Mutating a minibinder against a CDI immunity protein

The target is a CDI immunity protein domain-containing protein from Coprobacillaceae.

Target sequence: MNNQLLVTIEKKDFKYFISRLYDEYFEDYVYEVLGDEDNEKSVVVLFEGMNYCIDLCKKYGFHLPFNSIKEYFITDFEDGEIIYNKLYKRYLEEDKIYNYENKDFRERFTNDEL

Starting binder: HKTLKEVFQELIKNLNDDGNIFGSEETLEKIVEDLEYVVENSDDVTEEDERVLISFIKKIKEALAAQ

Folding the sequences together gives this model.
């Protein structure tokens, strides 16, 4: 029988980690995916990391000028809706394969704007 | 061995909305191993990243020792 442990980390370190994840996904990995002509970078990983950051920012009161991934692209990119729709199509195709293999990870995120 | 990005993905799966890391002893030991490897071997880890990841490692090890 496996007992689950709960490990409390320092609040300041958790807040740093949220900020670091934001930098990783919104300021680094998104551009790796956009420049990915061979579709080798995972859009599922990108979107799920972005949603995780959005959800945590909302919970801990970090102000964002957007409330969803779609709104982020519309706000921050020229032709952002076109970019988002292309990524979302890739996400759906990749997610079909990913969900077949990794259902538990998917169940932890709820976002109307995926 | 996992990249920094892969360790972040692993950590997100075992981190709840309240800032707690959770898992079985086996899962937490694996997380520590992966965190230690990335801190020592990844070129993408800044000094502040390292400090925070070491802080996570310390908290996990303290919880494991208290069992």

All structures and outcomes here come from computational prediction, and none has been measured in an experiment.

Round 1. The binder receives p.Leu15Met/p.Asn20Asp/p.Val52Arg/p.Ile60Val. In the parent, Leu15 rests against target Phe14 and Phe17, Asn20 meets target Leu6 and hydrogen-bonds to Thr8, Val52 contacts target Asp13 and Tyr16, and Ile60 grazes target Val7. The modelled interface deteriorates sharply, and the parent stays. The variant cannot be placed reliably, so no mutation can be singled out.

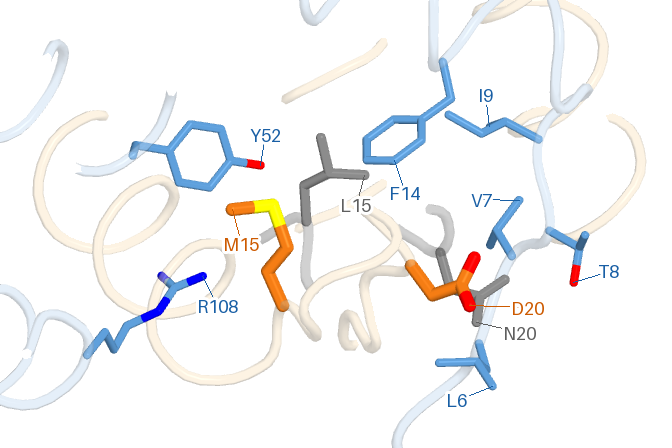
Binder p.Asn20Asp and p.Leu15Met, overlaid on the parent's pose near target Leu6, Thr8 and Phe14, with old side chains gray, new ones orange and target residues blue. Throughout, dashed lines are the polar contacts of just the one model drawn; the discussion ignores those that don't recur across predictions.

Round 2. The mutation p.Gly23Phe alters the binder's strand, where Gly23 pairs backbone to backbone with target Leu5. It is predicted to destabilize the complex greatly and is dropped. The pairing survives and binder Phe22 gains target Leu6, but the binder's third helix loses contacts with target Val7, Ile9 and Asp13. Accommodating a ring here may disturb how that helix sits.

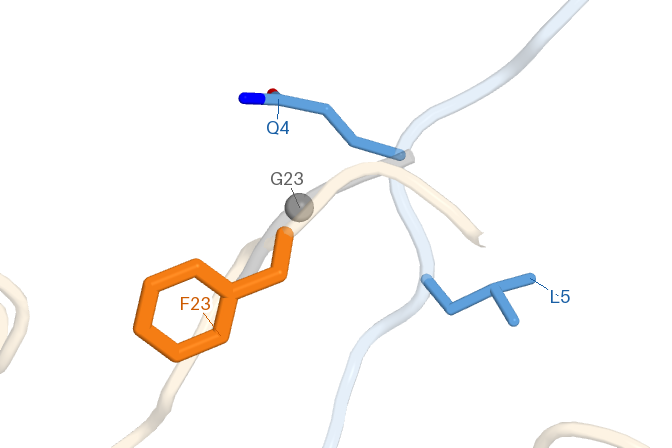
Binder p.Gly23Phe beside target Gln4 and Leu5.

Round 3. In the binder's third helix, p.Ala63Val enlarges a residue that touches target Val7. The modelled interface is essentially unchanged, so alanine remains. Valine reaches target Leu5 as well as Val7, showing that an added hydrophobic contact need not bring a predicted gain.

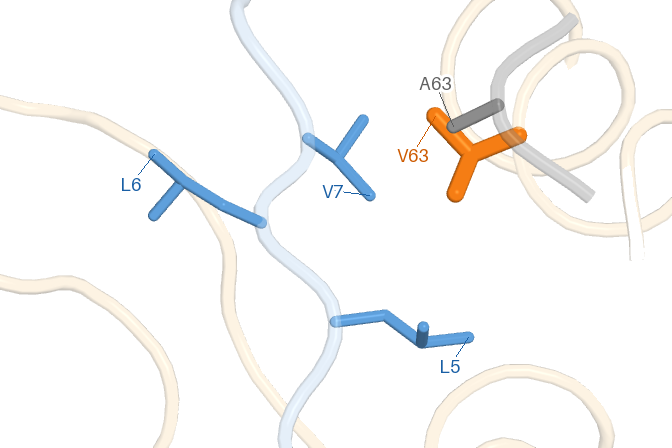
Binder p.Ala63Val near target Leu5, Leu6 and Val7.

Round 4. This round combines p.Ile12Phe/p.Leu15Ile/p.Gly23Gln/p.Lys59Ala. Binder Ile12 lies against target Leu21 and Tyr52, Leu15 against target Phe14 and Phe17, and Gly23 pairs with target Leu5. Binder Lys59 touches target Ile9 and forms a salt bridge with Glu10. Predicted stability holds about level, and the parent is retained. The new Phe12 additionally reaches target Phe17, Phe105 and Arg106, while Ile15 and Gln23 keep the old contacts. The bridge to target Glu10 disappears, as does one from binder Lys5 to target Glu24, so gains and losses may cancel.

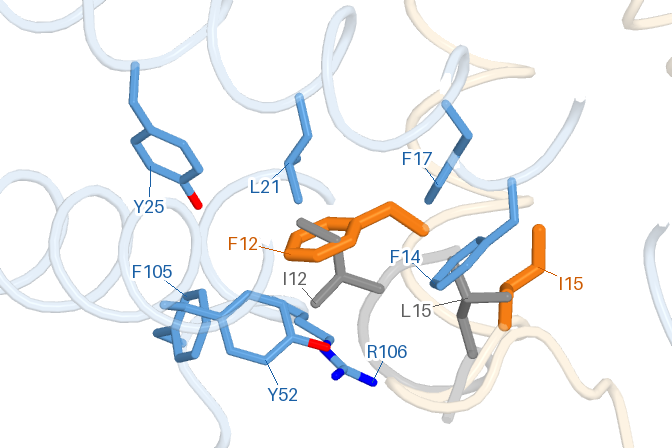
Binder p.Ile12Phe and p.Leu15Ile among target Phe14, Phe17, Leu21, Tyr52 and Phe105.

Round 5. Next comes p.Ile12Trp/p.Gly19Asn/p.Lys59Arg/p.Ala63Leu. Binder Ile12 contacts target Leu21 and Tyr52, loop residue Gly19 skims target Ile9 and its surroundings, Lys59 meets target Ile9 and Glu10, and Ala63 meets target Val7. The set is predicted to destabilize the complex severely and is discarded. No dependable arrangement emerges. Every mutation adds bulk, so crowding is plausible, though its source is unresolved.

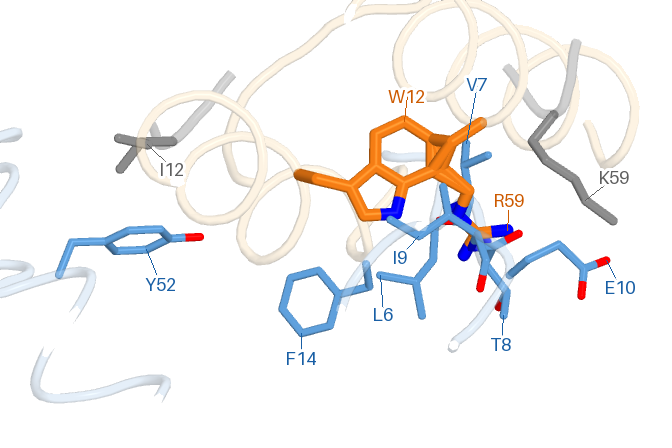
Binder p.Ile12Trp and p.Lys59Arg, overlaid on the parent's pose near target Ile9, Glu10 and Tyr52.

Round 6. On its own, p.Gly23Gln replaces the binder glycine paired with target Leu5. The modelled interface deteriorates, and glycine stays. The backbone pairing persists and binder Phe22 gains target Gln4 and Leu5, but binder Ile21 and Lys59 lose target Ile9, and binder Val52 loses target Asp13. The accompanying mutations in round 4 may have masked this cost.

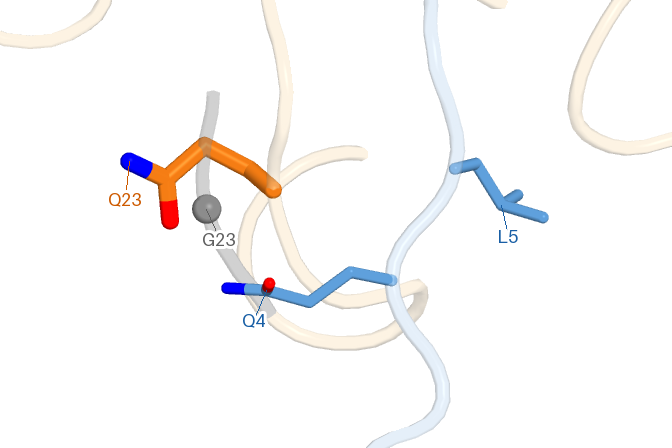
Binder p.Gly23Gln beside target Gln4 and Leu5.

Round 7. The variant carries p.Gln9Thr/p.Ile12Val/p.Gly19Phe/p.Phe22Leu. Binder Gln9 touches target Val45 and Ile12 touches target Leu21 and Tyr52, while Gly19 and Phe22 only brush the target's strand region. A large deterioration of the modelled interface follows, leaving the parent in place. Contacts do form: Thr9 hydrogen-bonds to target Tyr25, Phe19 pairs with the backbone of target Ile9 and meets Lys11, Phe14 and Tyr60, and Leu22 meets target Gln4 and Leu6. However, Val12 trades its partners for target Phe17 and Leu56, and binder Asp17 loses its bond to target Tyr60. The new contacts may come at the expense of the original fit.

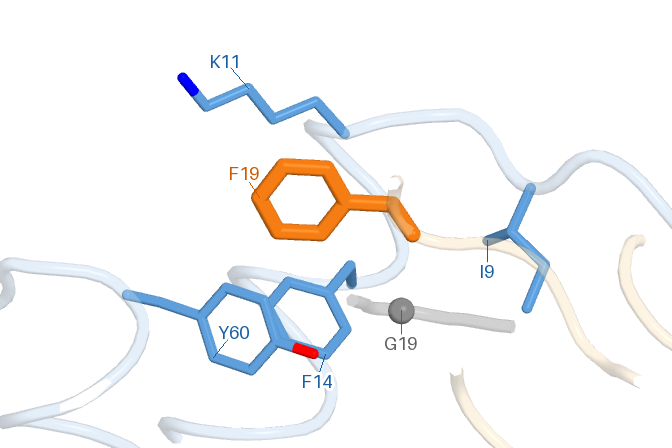
Binder p.Gly19Phe near target Ile9, Lys11, Phe14 and Tyr60.

Round 8. With p.Glu48Phe, a ring replaces a third-helix glutamate of the binder that leans on target Tyr16. The mutation is predicted to destabilize the complex and is set aside. Phenylalanine still touches Tyr16, and binder Asp49 gains contact there, while binder Lys59 loses some contact with target Glu10. These small shifts do not clearly explain the result.

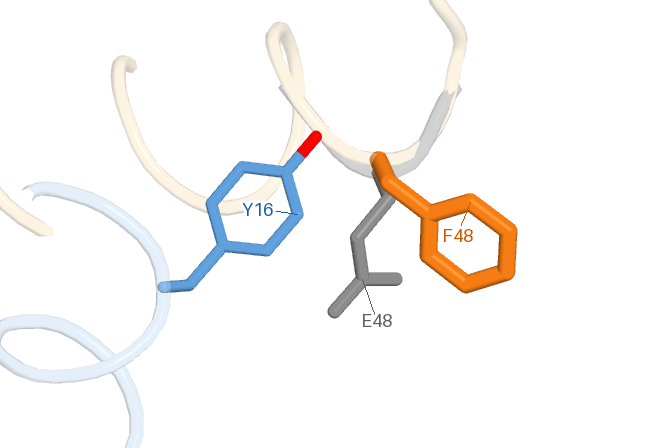
Binder p.Glu48Phe beside target Tyr16.

Round 9. In the binder's strand, p.Ile21Thr changes a residue that pairs with the backbone of target Val7 and rests its side chain on target Ile9. The modelled interface deteriorates drastically, so isoleucine is kept. The binder's position becomes uncertain. Threonine also suits strands but is smaller and polar, suggesting that the size and hydrophobicity of isoleucine matter.

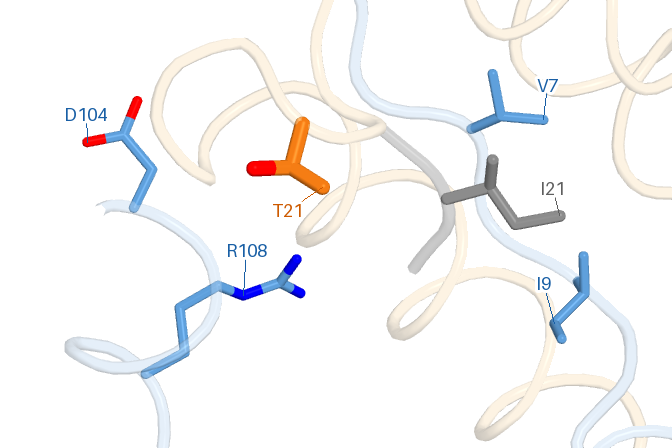
Binder p.Ile21Thr, overlaid on the parent's pose near target Val7 and Ile9.

Round 10. The single mutation p.Leu15Met affects the binder loop residue lying against target Phe14 and Phe17. The modelled interface improves, and this variant becomes the parent. Methionine touches the same rings, so the contacts offer no clear explanation, although its flexible side chain may fit more easily than branched leucine. It was evidently not enough to rescue round 1.

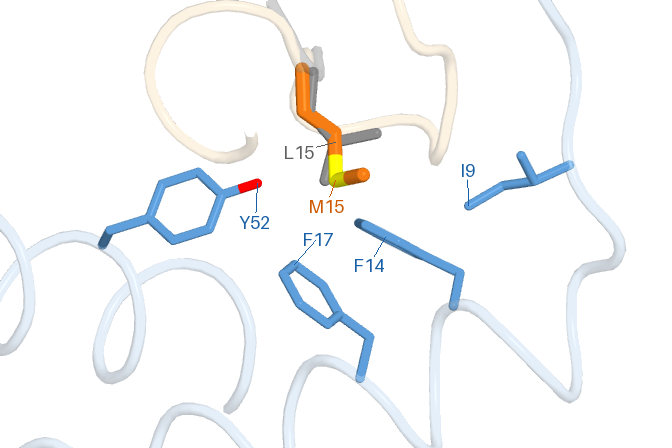
Binder p.Leu15Met near target Phe14, Phe17 and Tyr52.

Round 11. The parent now receives p.Met15Ser/p.Asn20Ile/p.Glu48Thr/p.Lys59Ala. Binder Met15 contacts target Phe14 and Phe17, Asn20 meets target Leu6 and Thr8, Glu48 touches target Tyr16, and Lys59 meets target Ile9 and Glu10. Together the mutations are predicted to stabilize the complex, and all are carried forward. Ser15 hydrogen-bonds to target Tyr52, Ile20 keeps target Leu6, Thr48 keeps target Tyr16, and Ala59 gives up the salt bridge. Binder Gln9 loses a hydrogen bond to target Tyr25, but a like-charge approach between binder Arg51 and target Lys12 also vanishes. That relief, the serine bond or isoleucine's preference for strands could each help, but none is isolated.

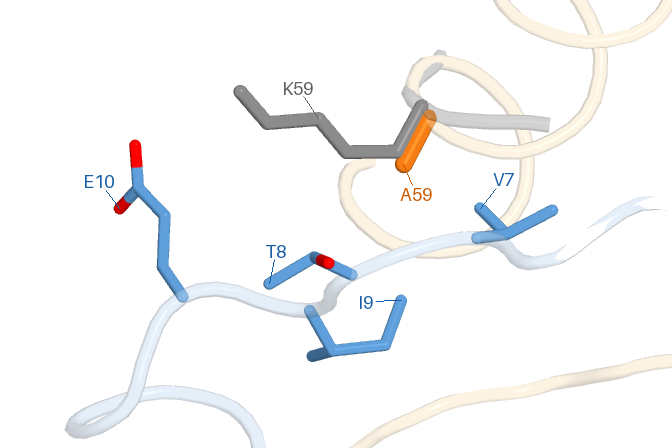
Binder p.Lys59Ala near target Val7, Thr8, Ile9 and Glu10.

Round 12. The mutation p.Gly23Leu replaces a binder glycine now hydrogen-bonded to both target Gln4 and Leu5. It is predicted to destabilize the complex heavily, and the parent stands. Only the Leu5 bond remains, and the binder shifts. Despite new contacts with target Val7 and Leu56, its first helix loses interactions with target Glu24 and Val45. As with phenylalanine and glutamine, a side chain here seems to unsettle distant contacts.

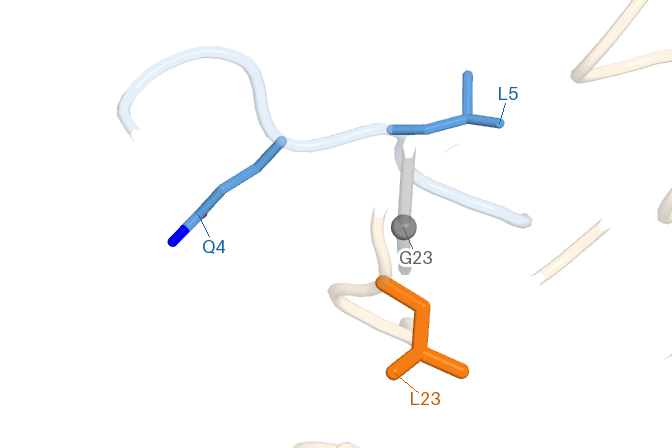
Binder p.Gly23Leu beside target Gln4 and Leu5.

Round 13. This variant is p.Phe8Tyr/p.Gln9Leu/p.Asp17Asn/p.Ile60Asp. Binder Phe8 nestles among target Phe17, Arg20, Leu21 and Glu24, and Gln9 touches target Val45. Binder Asp17 hydrogen-bonds to target Lys59 and Tyr60 and forms a salt bridge with that lysine, while Ile60 contacts target Val7. The modelled interface deteriorates greatly, and nothing is kept. With no trustworthy placement, the lost salt bridge and the polar groups added at hydrophobic contacts are only suspects.

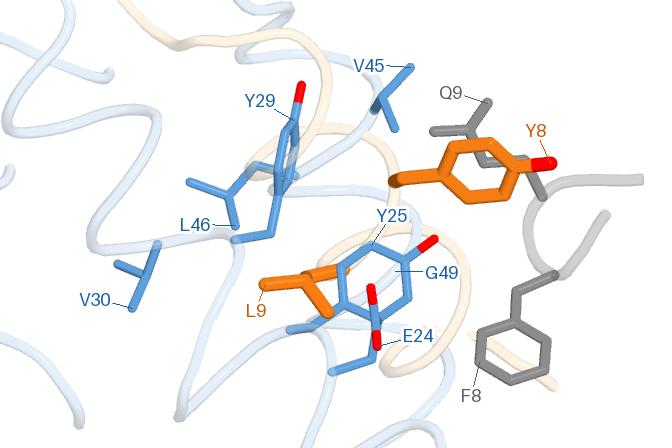
Binder p.Phe8Tyr and p.Gln9Leu, overlaid on the parent's pose near target Glu24, Tyr25 and Val45.

Round 14. In the loop before the binder's strand, p.Gly19Lys changes a residue now paired with the backbone of target Ile9. A large destabilization is predicted, so glycine remains. The model finds no convincing binding position. Glycine may permit a tight turn or close approach that other residues cannot, which also fits the results with asparagine and phenylalanine in rounds 5 and 7.

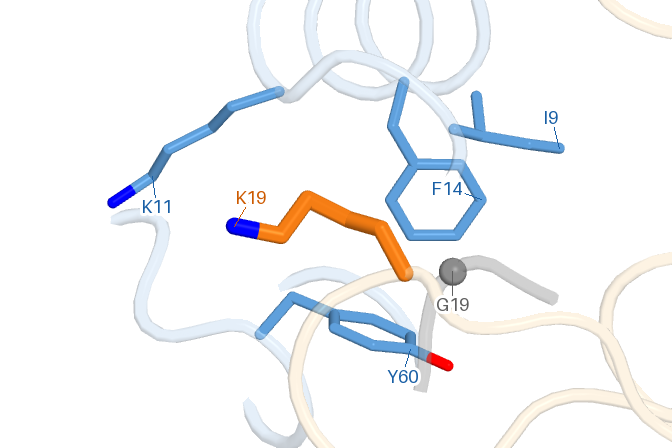
Binder p.Gly19Lys near target Ile9, Lys11, Phe14 and Tyr60.

Round 15. The mutations are p.Ile12Val/p.Ile21Val/p.Thr48Val/p.Ala59Leu. Binder Ile12 lies against target Leu21, Tyr25 and Tyr52, Ile21 engages target Val7 and Ile9, Thr48 touches target Tyr16, and Ala59 lightly meets the stretch from target Val7 to Ile9. The modelled interface deteriorates steeply, and the parent is unchanged. The complex is too uncertain to read contacts from. Shortening the isoleucines may leave hydrophobic gaps, but the other mutations could also contribute.

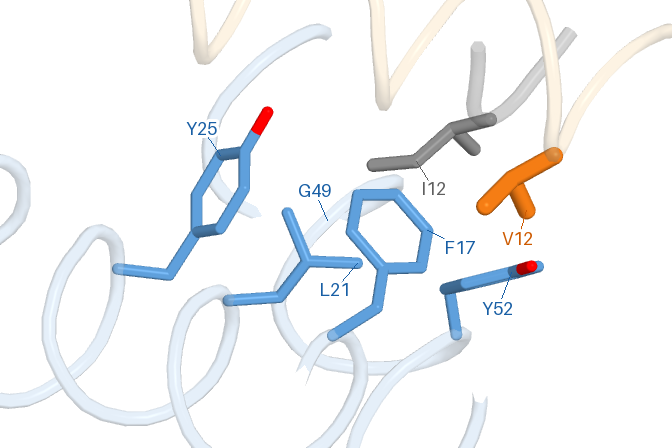
Binder p.Ile12Val, overlaid on the parent's pose among target Phe17, Leu21, Tyr25 and Tyr52.

Round 16. With p.Ile21Trp, a large ring system replaces the binder isoleucine that pairs with target Val7 and touches Ile9. The complex is predicted to be far less stable, and the variant is dropped. Tryptophan keeps the backbone pairing but leans on Val7 instead of Ile9. Binder Lys5 and Gln9 find new partners, with Lys5 losing target Glu24, Asp28 and Tyr29. Alongside the threonine result, this suggests a site closely matched to isoleucine.

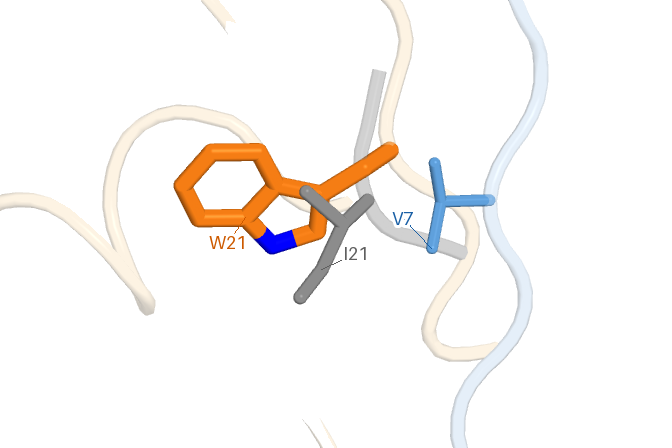
Binder p.Ile21Trp beside target Val7, with the parent overlaid on the variant's pose.

Round 17. In the binder's second helix, p.Leu28Phe alters a residue touching target Leu5. The modelled interface deteriorates badly, so leucine stays. No reliable complex is obtained. Although both residues are hydrophobic, the rigid ring may crowd either the target's strand or the binder's own core.

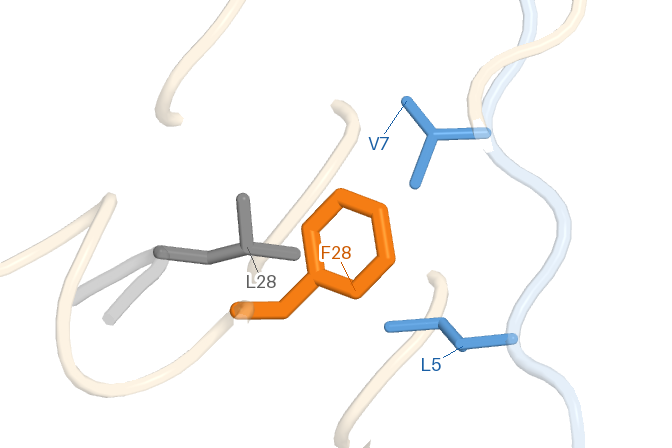
Binder p.Leu28Phe near target Leu5 and Val7.

Round 18. The mutation p.Lys5Arg sits in the binder's first helix, where lysine forms salt bridges with target Glu24, Asp28 and Glu32 and lies against Tyr29. It is predicted to stabilize the complex, giving a new parent. Arginine keeps the same partners. Its broad guanidinium group may engage the clustered carboxylates better than lysine's compact amine does.

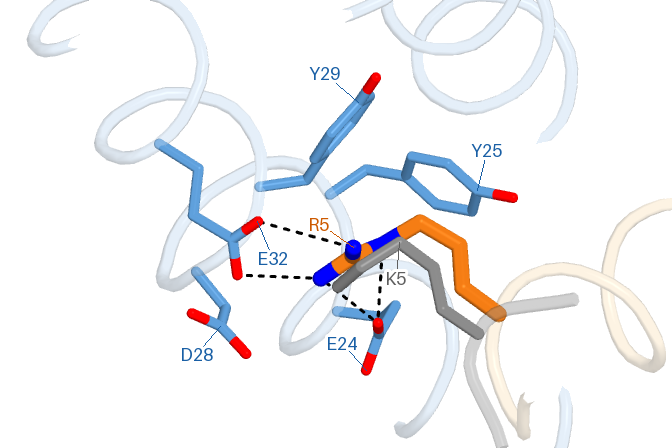
Binder p.Lys5Arg among target Glu24, Asp28, Tyr29 and Glu32.

Round 19. With p.Gly23Tyr, an aromatic residue replaces the binder glycine bonded to target Gln4 and Leu5. The modelled interface deteriorates sharply, and the parent is retained. The binder's placement is unresolved, consistent with the poor tolerance for bulky side chains seen earlier at this position.

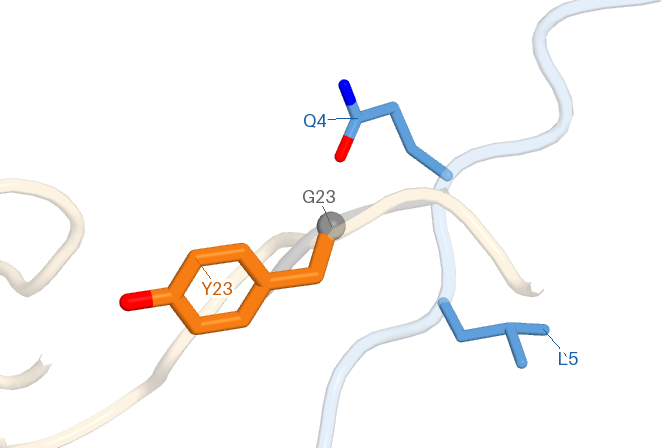
Binder p.Gly23Tyr, overlaid on the parent's pose beside target Gln4 and Leu5.

The best design is the parent from round 18, carrying p.Lys5Arg/p.Leu15Ser/p.Asn20Ile/p.Glu48Thr/p.Lys59Ala relative to the start. Its interface is modelled with confidence and is predicted to be far better than the original.

Best binder: HKTLREVFQELIKNSNDDGIIFGSEETLEKIVEDLEYVVENSDDVTETDERVLISFIKAIKEALAAQ

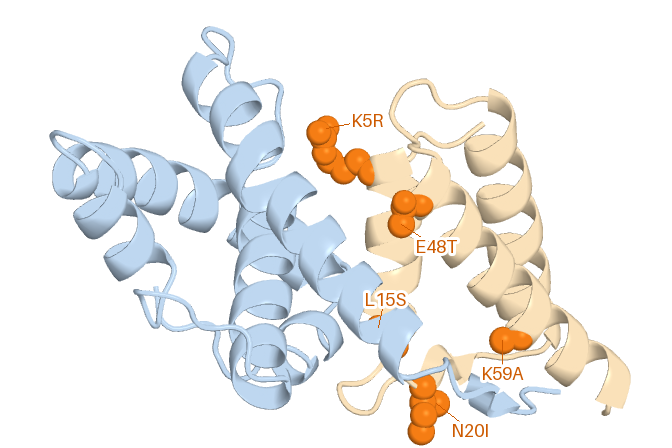
The whole complex, with the target pale blue, the binder pale orange and side chains that differ from the start shown as orange spheres.

The predictions favor a binder that pairs a strand with the target's Leu5 to Ile9 segment while its helices cover the neighboring surface. Along that strand, they favor binder Gly19, Gly23 and Ile21, with Leu28 nearby against target Leu5. On the first helix, they favor Arg5 facing the target's acidic Glu24, Asp28 and Glu32. Hydrophobic binder Phe8, Leu11 and Ile12 cover the patch around target Phe17, Leu21 and Tyr52, while binder Val52 and Phe56 meet target Tyr16 and Phe17, respectively. Acidic binder Asp17 and Asp18 face target Lys59, and binder Asp49 faces target Arg20. These helix and loop contacts persist in the best model, though none is tested alone.

Binder Ser15, Ile20, Thr48 and Ala59 are favored as a group, which suggests that position 15 need not be hydrophobic and that the salt bridge to target Glu10 is dispensable. The predictions argue against replacing either glycine with a sizeable side chain, against a polar or oversized residue at binder position 21, and against phenylalanine at binder positions 28 and 48. Overall, they favor preserving the strand's close fit over adding bulk to gain contacts.